Designing a minibinder against 4-oxalocrotonate tautomerase

The target is 4-oxalocrotonate tautomerase from Betaproteobacteria.

Target sequence: MPHVVIHYFQAELSAAALERVQQSLVQLLQQELSCPAGAVSIDLQPVAPAQWPQQVYQPLIVPRMAALLRRPDYRY

Starting binder: DREREREIIFYFIARRIVILILMIIGEIVGVRAYADDDDDDDDDDERYYAYFAALEEEEGKRRIYIDLAFEDKNGNIFFILIEITIF

Computed backbone of the complex, before any changes:
């Protein structure tokens, strides 16, 4: 049963955009994982940009860089 | 062998999710460079997206992390991290 948490920069997304993201993501996961529609849950967590390094980048992203999947379009 | 197959499936899912997010949020935030072109035409605007995906497996749970960055029409960088846990 997929559970999705989306952390995103606060302030730029409307409620309509967030709903479109949720609906489309549910459909994609149902198709790719062959799960029932009710099996997908999504949690949207806005993060203030000033908090991104401490709340997201350092604890969630940096540790996973060593266990990489392929990254086709990384440019920084 | 099973591990490689799982990895391919999750990589495919991650890429599809990135495209979906760029289509929806890029339209709303006004990113001009939802660009999937590499042909030419633009060396002057380096407004690209970039993403990074990681697969982590622990005790029967699988997690996919997708870190996506792109530039909005005002030049600000927008970040999204998507965590998918499959029990």
């Amino acid at each position: 049963m997929p559970h999705v948490v989306i952390h995103y920069f606060q302030a730029e997304l409307s409620a309509a955009a967030l709903e479109r993201v949720q609906q489309s993501l549910v459909q994609l996961l149902q198709q790719e994982l062959s799960c029932p529609a009710g099996a997908v849950s999504i949690d949207l967590q806005p993060v203030a940009p000033a908090q991104w390094p401490q709340q997201v980048y350092q604890p969630l992203i940096v540790p996973r860089m060593a266990a990489l999947l392929r990254r086709p379009d990384y440019r920084y | 062998d099973r591990e490689r197959e799982r990895e391919i499936i999750f990589y495919f899912i991650a890429r599809r999710i990135v495209i979906l997010i760029l289509m929806i949020i890029g339209e709303i935030v006004g990113v001009r460079a939802y660009a999937d072109d590499d042909d030419d035409d633009d060396d002057d605007d380096e407004r690209y997206y970039a993403y990074f995906a990681a697969l982590e497996e622990e005790e029967g749970k699988r997690r996919i992390y997708i870190d996506l960055a792109f530039e909005d029409k005002n030049g600000n960088i927008f970040f999204i991290l998507i965590e998918i846990t499959i029990f």

All structures here, and all gains, losses and ties, are computed rather than measured.

1. The starting binder is the first working design. On its helix, Tyr11 touches target Arg70, while Ile17 and Leu20 meet target Leu25 and Leu28. Could Tyr11Phe/Ile17Arg/Leu20Lys give it a tighter hold? No, the predicted hold is looser, so the mutations are dropped. Arg17 forms a salt bridge with target Glu32, but Phe11 and Lys20 make no lasting contact. Charged side chains probably suit this leucine patch poorly.

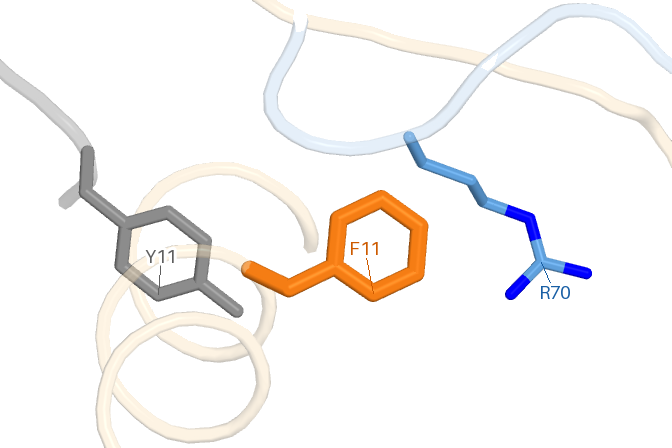
Tyr11Phe near target Arg70, with the old binder laid onto the new pose, the old side chain gray, the new orange and target residues blue. Dashes in these pictures mark polar contacts in a single prediction; the text goes by what most predictions agree on, which may be fewer bonds.

2. Binder Phe12 rests against target Glu32, and Asp67, on the binder's second strand, against target Ile61. Does Phe12Trp/Asp67Glu compromise binding? No, it is predicted to match the working design, which stays. Glu67 adds a hydrogen bond to target Trp52, while Trp12 only grazes Glu32, so a gain may offset a loss.

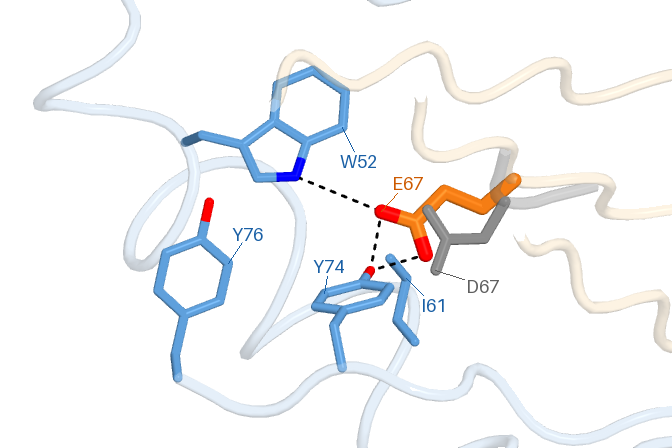
Asp67Glu beside target Trp52, Ile61, Tyr74 and Tyr76.

3. Binder Asp72 has no stable target contact, and the terminal Phe87 brushes target Met1. Is the Asp72Gly/Phe87Trp variant a stronger binder than the working design, or a weaker one? Neither; predicted binding is equivalent, and it is set aside. Trp87 lies against target Met1 and His3, with a backbone hydrogen bond to Met1. Losses along the binder's helix, including Glu27's salt bridge to target Arg20, may cancel this.

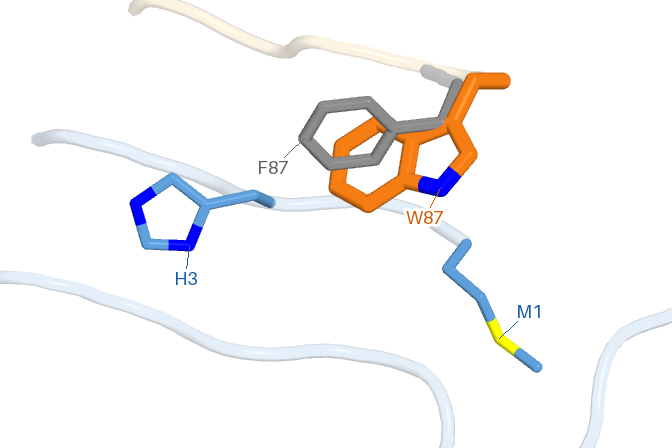
Phe87Trp beside target Met1 and His3.

4. Early in the binder's helix, Glu7 skims target Leu69 and Tyr11 meets target Arg70. Is Glu7Met/Tyr11Gln likely to strengthen binding? No, the predicted effect is neutral, and the working design stands. Neither new residue keeps a target contact, which suggests that Tyr11's is dispensable.

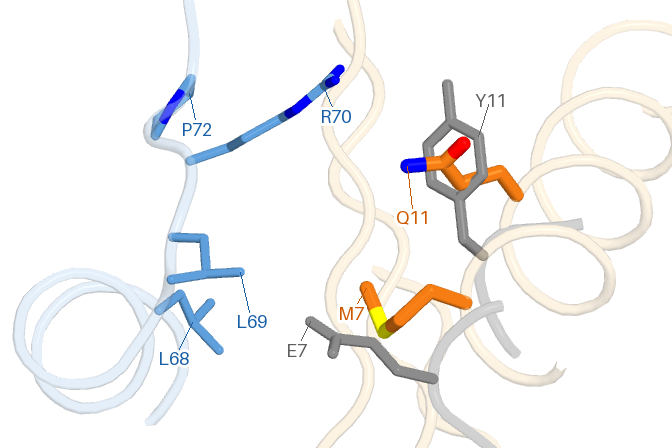
Tyr11Gln and Glu7Met with target Leu68, Leu69, Arg70 and Pro72.

5. On the binder's first strand, Phe52 touches target Leu68 and Arg71, and Ala54 target Arg64. Its third-strand Phe79 meets target Phe9 and Trp52, and its loop residue Tyr48 has no partner. Could Tyr48Pro/Phe52Gly/Ala54Pro/Phe79Asn tighten the hold? No, the modelled hold loosens, and the set is discarded. Asn79 keeps the same partners, but Gly52 loses its packing, Pro54 moves to target Leu69 and the binder shifts. Glycine and proline both tend to destabilize strands, a plausible cause.

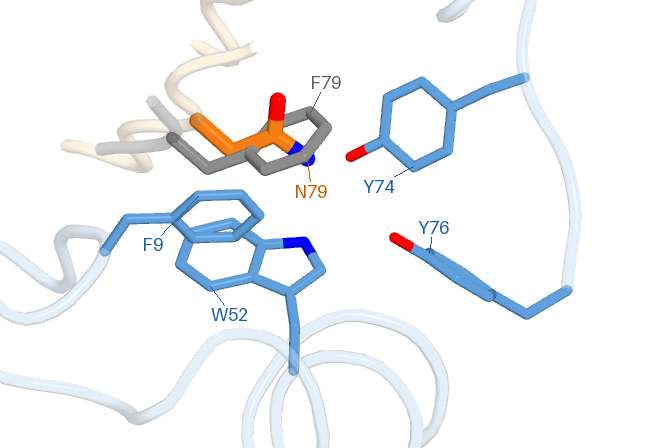
Phe79Asn among target Phe9, Trp52, Tyr74 and Tyr76.

6. Binder Arg16 leans on target Leu28, Tyr51 skims the target's Arg71 to Asp73, and Ile80 sits against target Tyr8. Does Arg16Ile/Tyr51Ile/Ile80Lys compromise binding? Yes, predicted binding falls sharply, and the working design remains. The variant cannot be placed reliably on the target, so contacts offer no explanation. A charge at the formerly hydrophobic position 80 is one suspect.

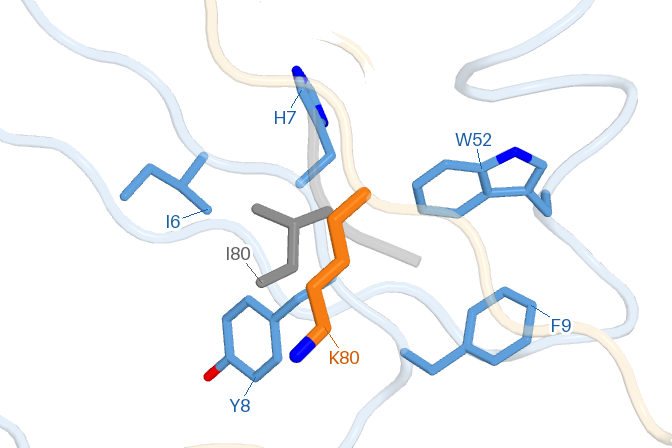
Ile80Lys with target Ile6, His7, Tyr8, Phe9 and Trp52.

7. Binder Phe52 still contacts target Leu68 and Arg71, and Phe79 target Phe9 and Trp52. Which better describes Phe52Gln/Phe79Asn, a stronger binder or a weaker one? It is predicted to be stronger and becomes the working design. Both residues keep those partners and add hydrogen bonds, Gln52 to the backbone of target Arg70 and Asn79 to target Tyr76. Amides may suit this loop region better than phenylalanines, though neither mutation is tested alone.

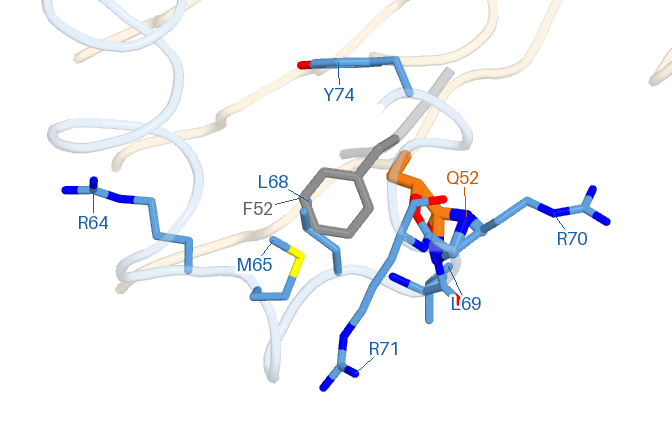
Phe52Gln among target residues including Leu68, Arg70 and Arg71.

8. Binder Ile13 and Arg16 meet target Glu32, Val29 brushes target Ala11 and Leu13, and Gln52 bonds to target Arg70. Is Ile13Leu/Arg16Lys/Val29Leu/Gln52Arg likely to strengthen binding? No, it is computed to be neutral and is not kept. Lys16 preserves the salt bridge to Glu32, and the new leucines at 13 and 29 reach target Leu29 and Leu13, respectively. That packing may balance Arg52's loss of the hydrogen bond.

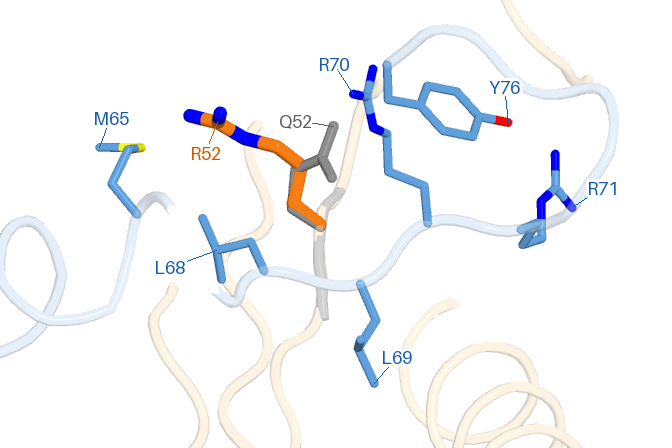
Gln52Arg near target residues including Leu68, Arg70 and Arg71.

9. Binder Ile28 covers target Leu13 and Ala17, Ala53 grazes the target around Leu68, and Ile80 meets target Tyr8. Could Ile28Thr/Ala53Gln/Ile80Val give a tighter hold? No, the predicted hold stays similar, and nothing is carried forward. Thr28 retains target Leu13, Gln53 remains peripheral and Val80 retains Tyr8. Valine, branched and hydrophobic like isoleucine, probably does the same job in the strand.

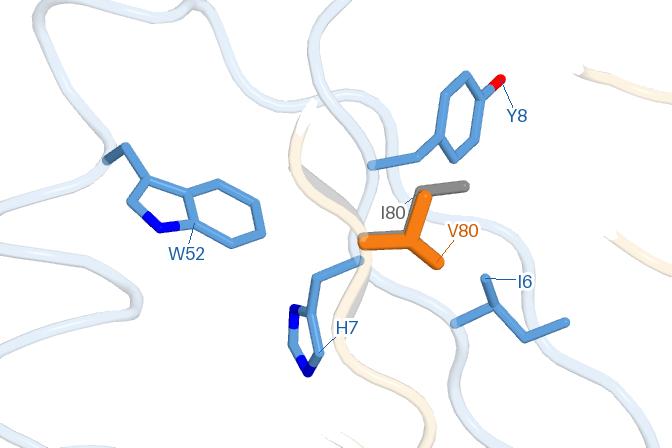
Ile80Val with target Ile6, His7, Tyr8 and Trp52.

10. Binder Gln52, Glu56 and Asn79 make polar links to target Arg70, Arg64 and Tyr76, respectively, while Asp67 hardly reaches target Ile61. Does Gln52Tyr/Glu56Tyr/Asp67Tyr/Asn79Met compromise binding? No, it is predicted to equal the working design, which stays. All three links disappear, but Tyr56 meets target Ala67, and Tyr67 settles against target Ile61 and Trp52, hydrogen bonding to the latter. The links therefore seem replaceable.

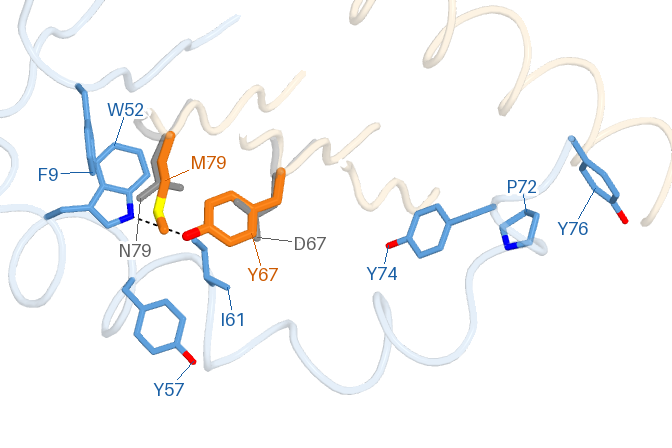
Asn79Met and Asp67Tyr among target residues including Phe9, Trp52 and Ile61.

11. Binder Ala54 touches target Ala67 and Leu68, and Glu56 pairs with target Arg64. Is Ala54Leu/Glu56Asp a stronger binder or a weaker one? Neither, according to the prediction, so it is left behind. The shorter Asp56 loses the salt bridge, while Leu54 lies against Arg64 and Leu68, perhaps making up the difference.

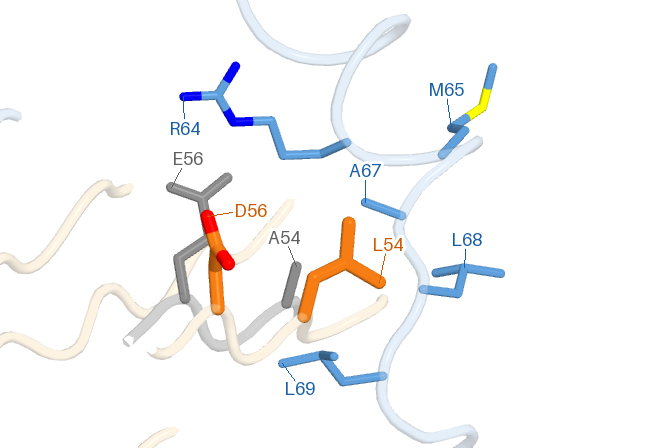
Ala54Leu and Glu56Asp near target Arg64, Met65, Ala67, Leu68 and Leu69.

12. Binder Leu20 touches target Ser24, and Leu81 nestles among target His7, Trp52, Val56, Leu60 and Ile61. Is Leu20Val/Leu81Ala likely to strengthen binding? No, the expected effect is neutral, and the working design is unchanged. Val20 switches to target Leu25. Ala81 keeps its backbone hydrogen bond to His7 but otherwise meets only Trp52. The contacts do not explain why losing so much packing is tolerated.

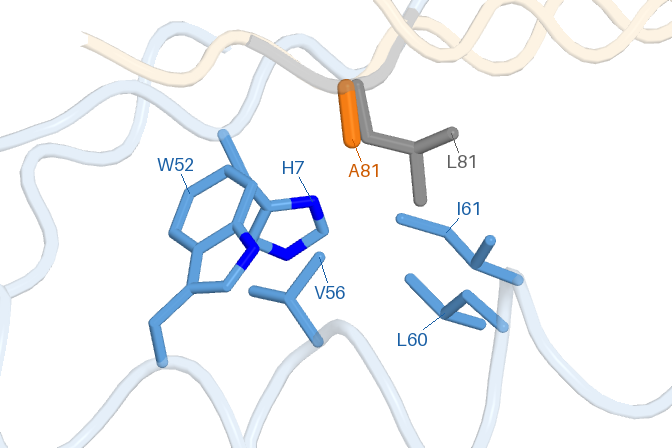
Leu81Ala among target His7, Trp52, Val56, Leu60 and Ile61.

13. Binder Asn79 bonds to target Tyr76 and Ile80 rests on target Tyr8; Phe87 makes only glancing contact, and Glu46 none that lasts. Could Glu46Leu/Asn79Asp/Ile80Gln/Phe87Gln tighten the hold? No, a looser hold is predicted, and the set is dropped. Asp79 hydrogen bonds to target Trp52 instead of Tyr76. Gln80 still touches Tyr8, but binder Phe78 no longer does. Alongside trials 6 and 9, this suggests that position 80 prefers a hydrophobic residue, although Asp79's charge may also matter.

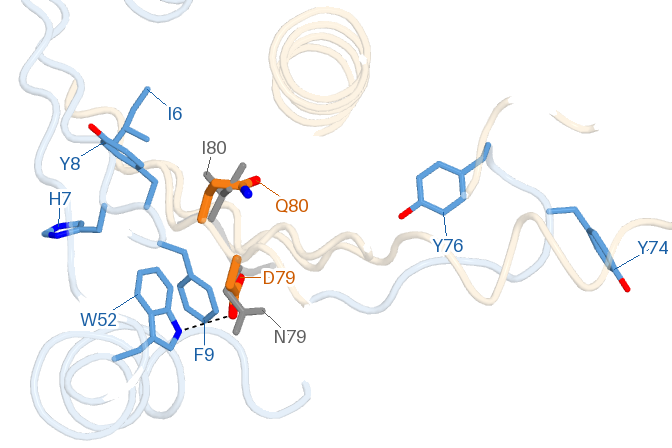
Asn79Asp and Ile80Gln with target residues including Tyr8, Phe9, Trp52 and Tyr76.

14. Binder Ile9 has no regular partner, Asp67 skims target Ile61, and Leu81 occupies the pocket beside target Trp52. Does Ile9Phe/Asp67Asn/Leu81Phe compromise binding? No, it is a predicted improvement and becomes the working design. The binder's new Phe9 reaches target Glu32 and Leu33, Phe81 keeps the leucine's partners, and Asn67 stays marginal. Added helix packing, a fuller pocket or both could be responsible.

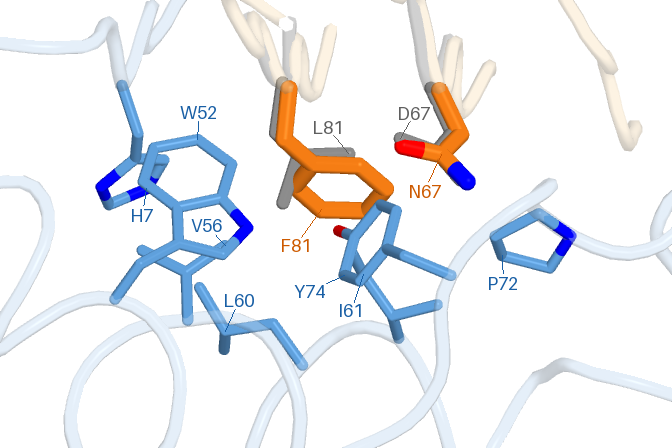
Leu81Phe and Asp67Asn among target residues including His7, Trp52, Val56, Leu60 and Ile61.

15. Binder Arg16 contacts target Leu28 and Glu32, Gln52 target Leu68, and Asn79 target Phe9 and Trp52, while Phe81 sits in the pocket. Which describes Arg16Lys/Gln52Phe/Asn79Phe/Phe81Leu, a stronger binder or a weaker one? It is modelled as weaker and is not adopted. Lys16 keeps the salt bridge but loses Leu28, Phe52 adds target Ile61 and Met65, and positions 79 and 81 keep their partners. These contacts explain little, but three of the mutations undo parts of earlier improvements, which may account for the decline.

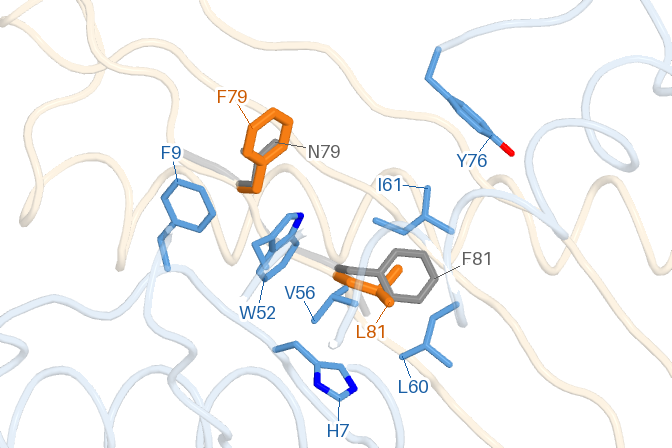
Phe81Leu and Asn79Phe with target residues including His7, Phe9, Trp52 and Ile61.

16. At opposite ends of the binder's third strand, Phe78 lies against target Tyr8, Phe9 and Ala11, and Ile86 against target Leu33. Is Phe78Ala/Ile86Met likely to strengthen binding? No, it is predicted to weaken it, so both originals stay. Met86 keeps Leu33 and adds target Pro2, whereas Ala78 scarcely reaches target Phe9. Losing the aromatic ring is the likelier cause.

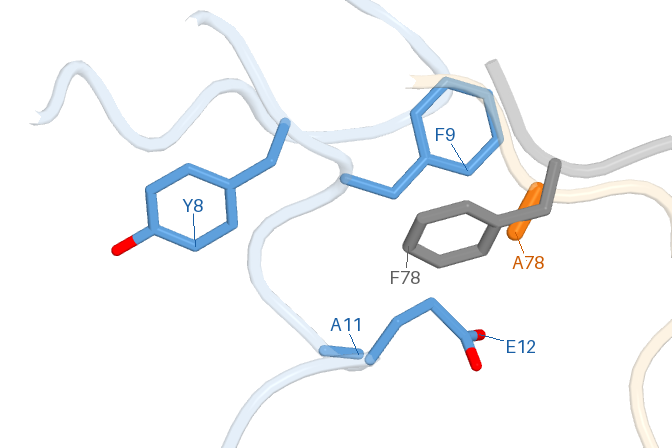
Phe78Ala beside target Tyr8, Phe9, Ala11 and Glu12.

17. Binder Ile25 and Ile28 together cover target Leu13, Ala17 and Val21, and Ala53 brushes target Ala67 and Leu68. Could Ile25Phe/Ile28Leu/Ala53Val give a tighter hold? No, the computed hold is similar, and the working design stands. All three positions keep their neighbors, and Phe25 adds target Tyr8. This end of the helix seems to accept various hydrophobic shapes.

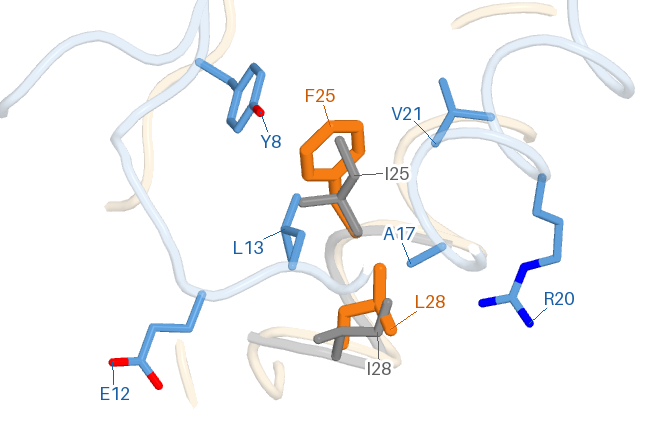
Ile28Leu and Ile25Phe near target residues including Tyr8, Leu13, Ala17 and Val21.

18. Binder Arg16 pairs with target Glu32, Ile21 grazes target Ile6 and Val21, Ile24 meets target Arg20 and Val21, and Ala54 target Ala67 and Leu68. Does Arg16Val/Ile21Thr/Ile24Leu/Ala54Tyr compromise binding? Yes, the predicted loss is large, and the set is discarded. Val16 cannot form the salt bridge, Thr21 loses touch, Leu24 moves to target Leu13 and Tyr54 reaches target Met65. The binder shifts and its Ile25 loses its packing, so an unseated helix is a plausible explanation.

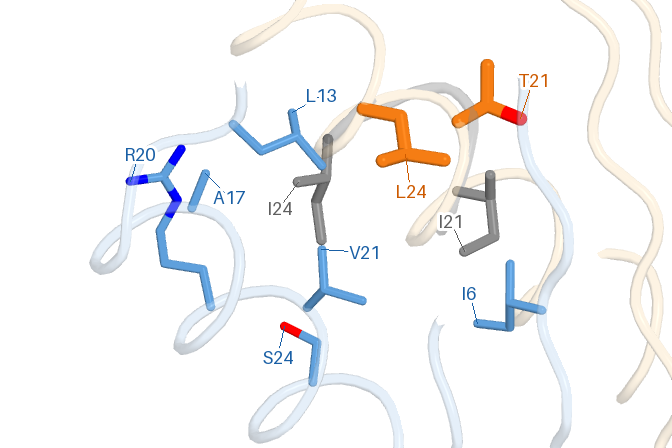
Ile24Leu and Ile21Thr with target residues including Ile6, Leu13, Arg20 and Val21.

19. Binder Leu20 touches target Ser24 and Leu25, Tyr65 hydrogen bonds to target Arg64, and Ala53 and Phe87 only skim the target. Is Leu20Ile/Ala53Val/Tyr65Phe/Phe87Asn a stronger binder or a weaker one? It is predicted to be stronger and becomes the working design. Ile20 adds target Leu28, and binder Ile24 regains target Ala17. Phe65 stays against Arg64 without the hydrogen bond, while Val53 and Asn87 remain peripheral. A better seated helix may explain the gain, though no mutation is isolated.

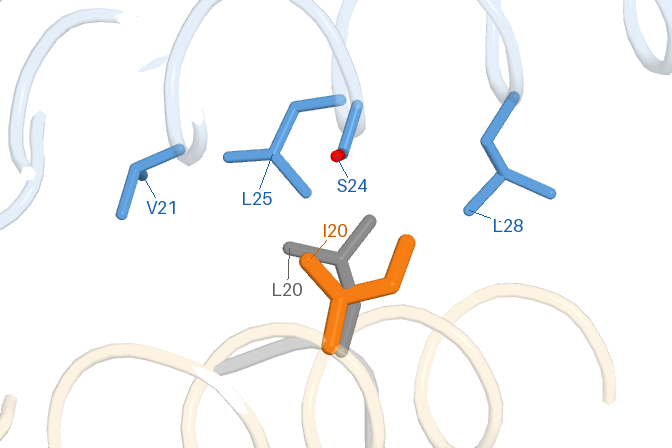
Leu20Ile beside target Val21, Ser24, Leu25 and Leu28.

The best design combines the mutations of trials 7, 14 and 19. It is predicted to bind far better than the start, and its modelled interface is a confident one.

Final sequence: DREREREIFFYFIARRIVIIILMIIGEIVGVRAYADDDDDDDDDDERYYAYQVALEEEEGKRRIFINLAFEDKNGNIFNIFIEITIN

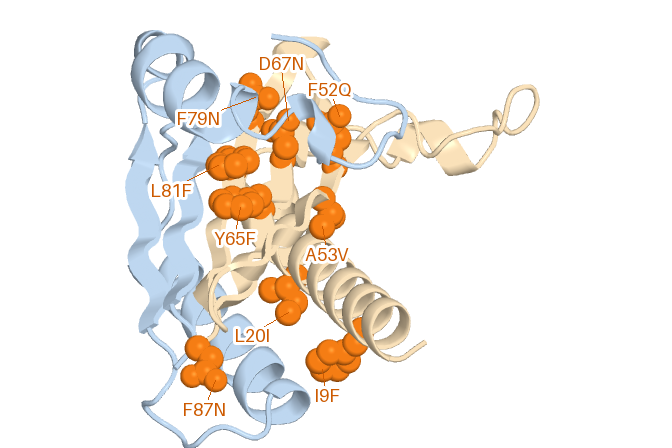
The final complex, with the target pale blue, the binder pale orange and side chains that differ from the start as orange spheres.

The predictions favor a binder strand whose backbone at positions 79, 81, 83 and 85 pairs with target Phe9, His7, Val5 and His3. Along it, they favor an aromatic ring at 78 and a branched hydrophobic residue at 80, while the isoleucines at 82, 84 and 86 cover target Ile6, Val4 and Leu33. Phe81 in the pocket beside target Trp52 and amides at binder positions 52 and 79 belong to improved combinations, though none is shown to be essential.

On the binder's helix, the predictions favor hydrophobic side chains at 9, 17, 20, 24 and 25, facing the target from Leu13 to Leu33, and a positive residue at 16 to pair with target Glu32. They disfavor charges at binder positions 17 and 20, a polar residue at 80, alanine at 78, loss of the charge at 16, and glycine or proline in the first strand. Each of these cautions is inferred from mutations made in combination.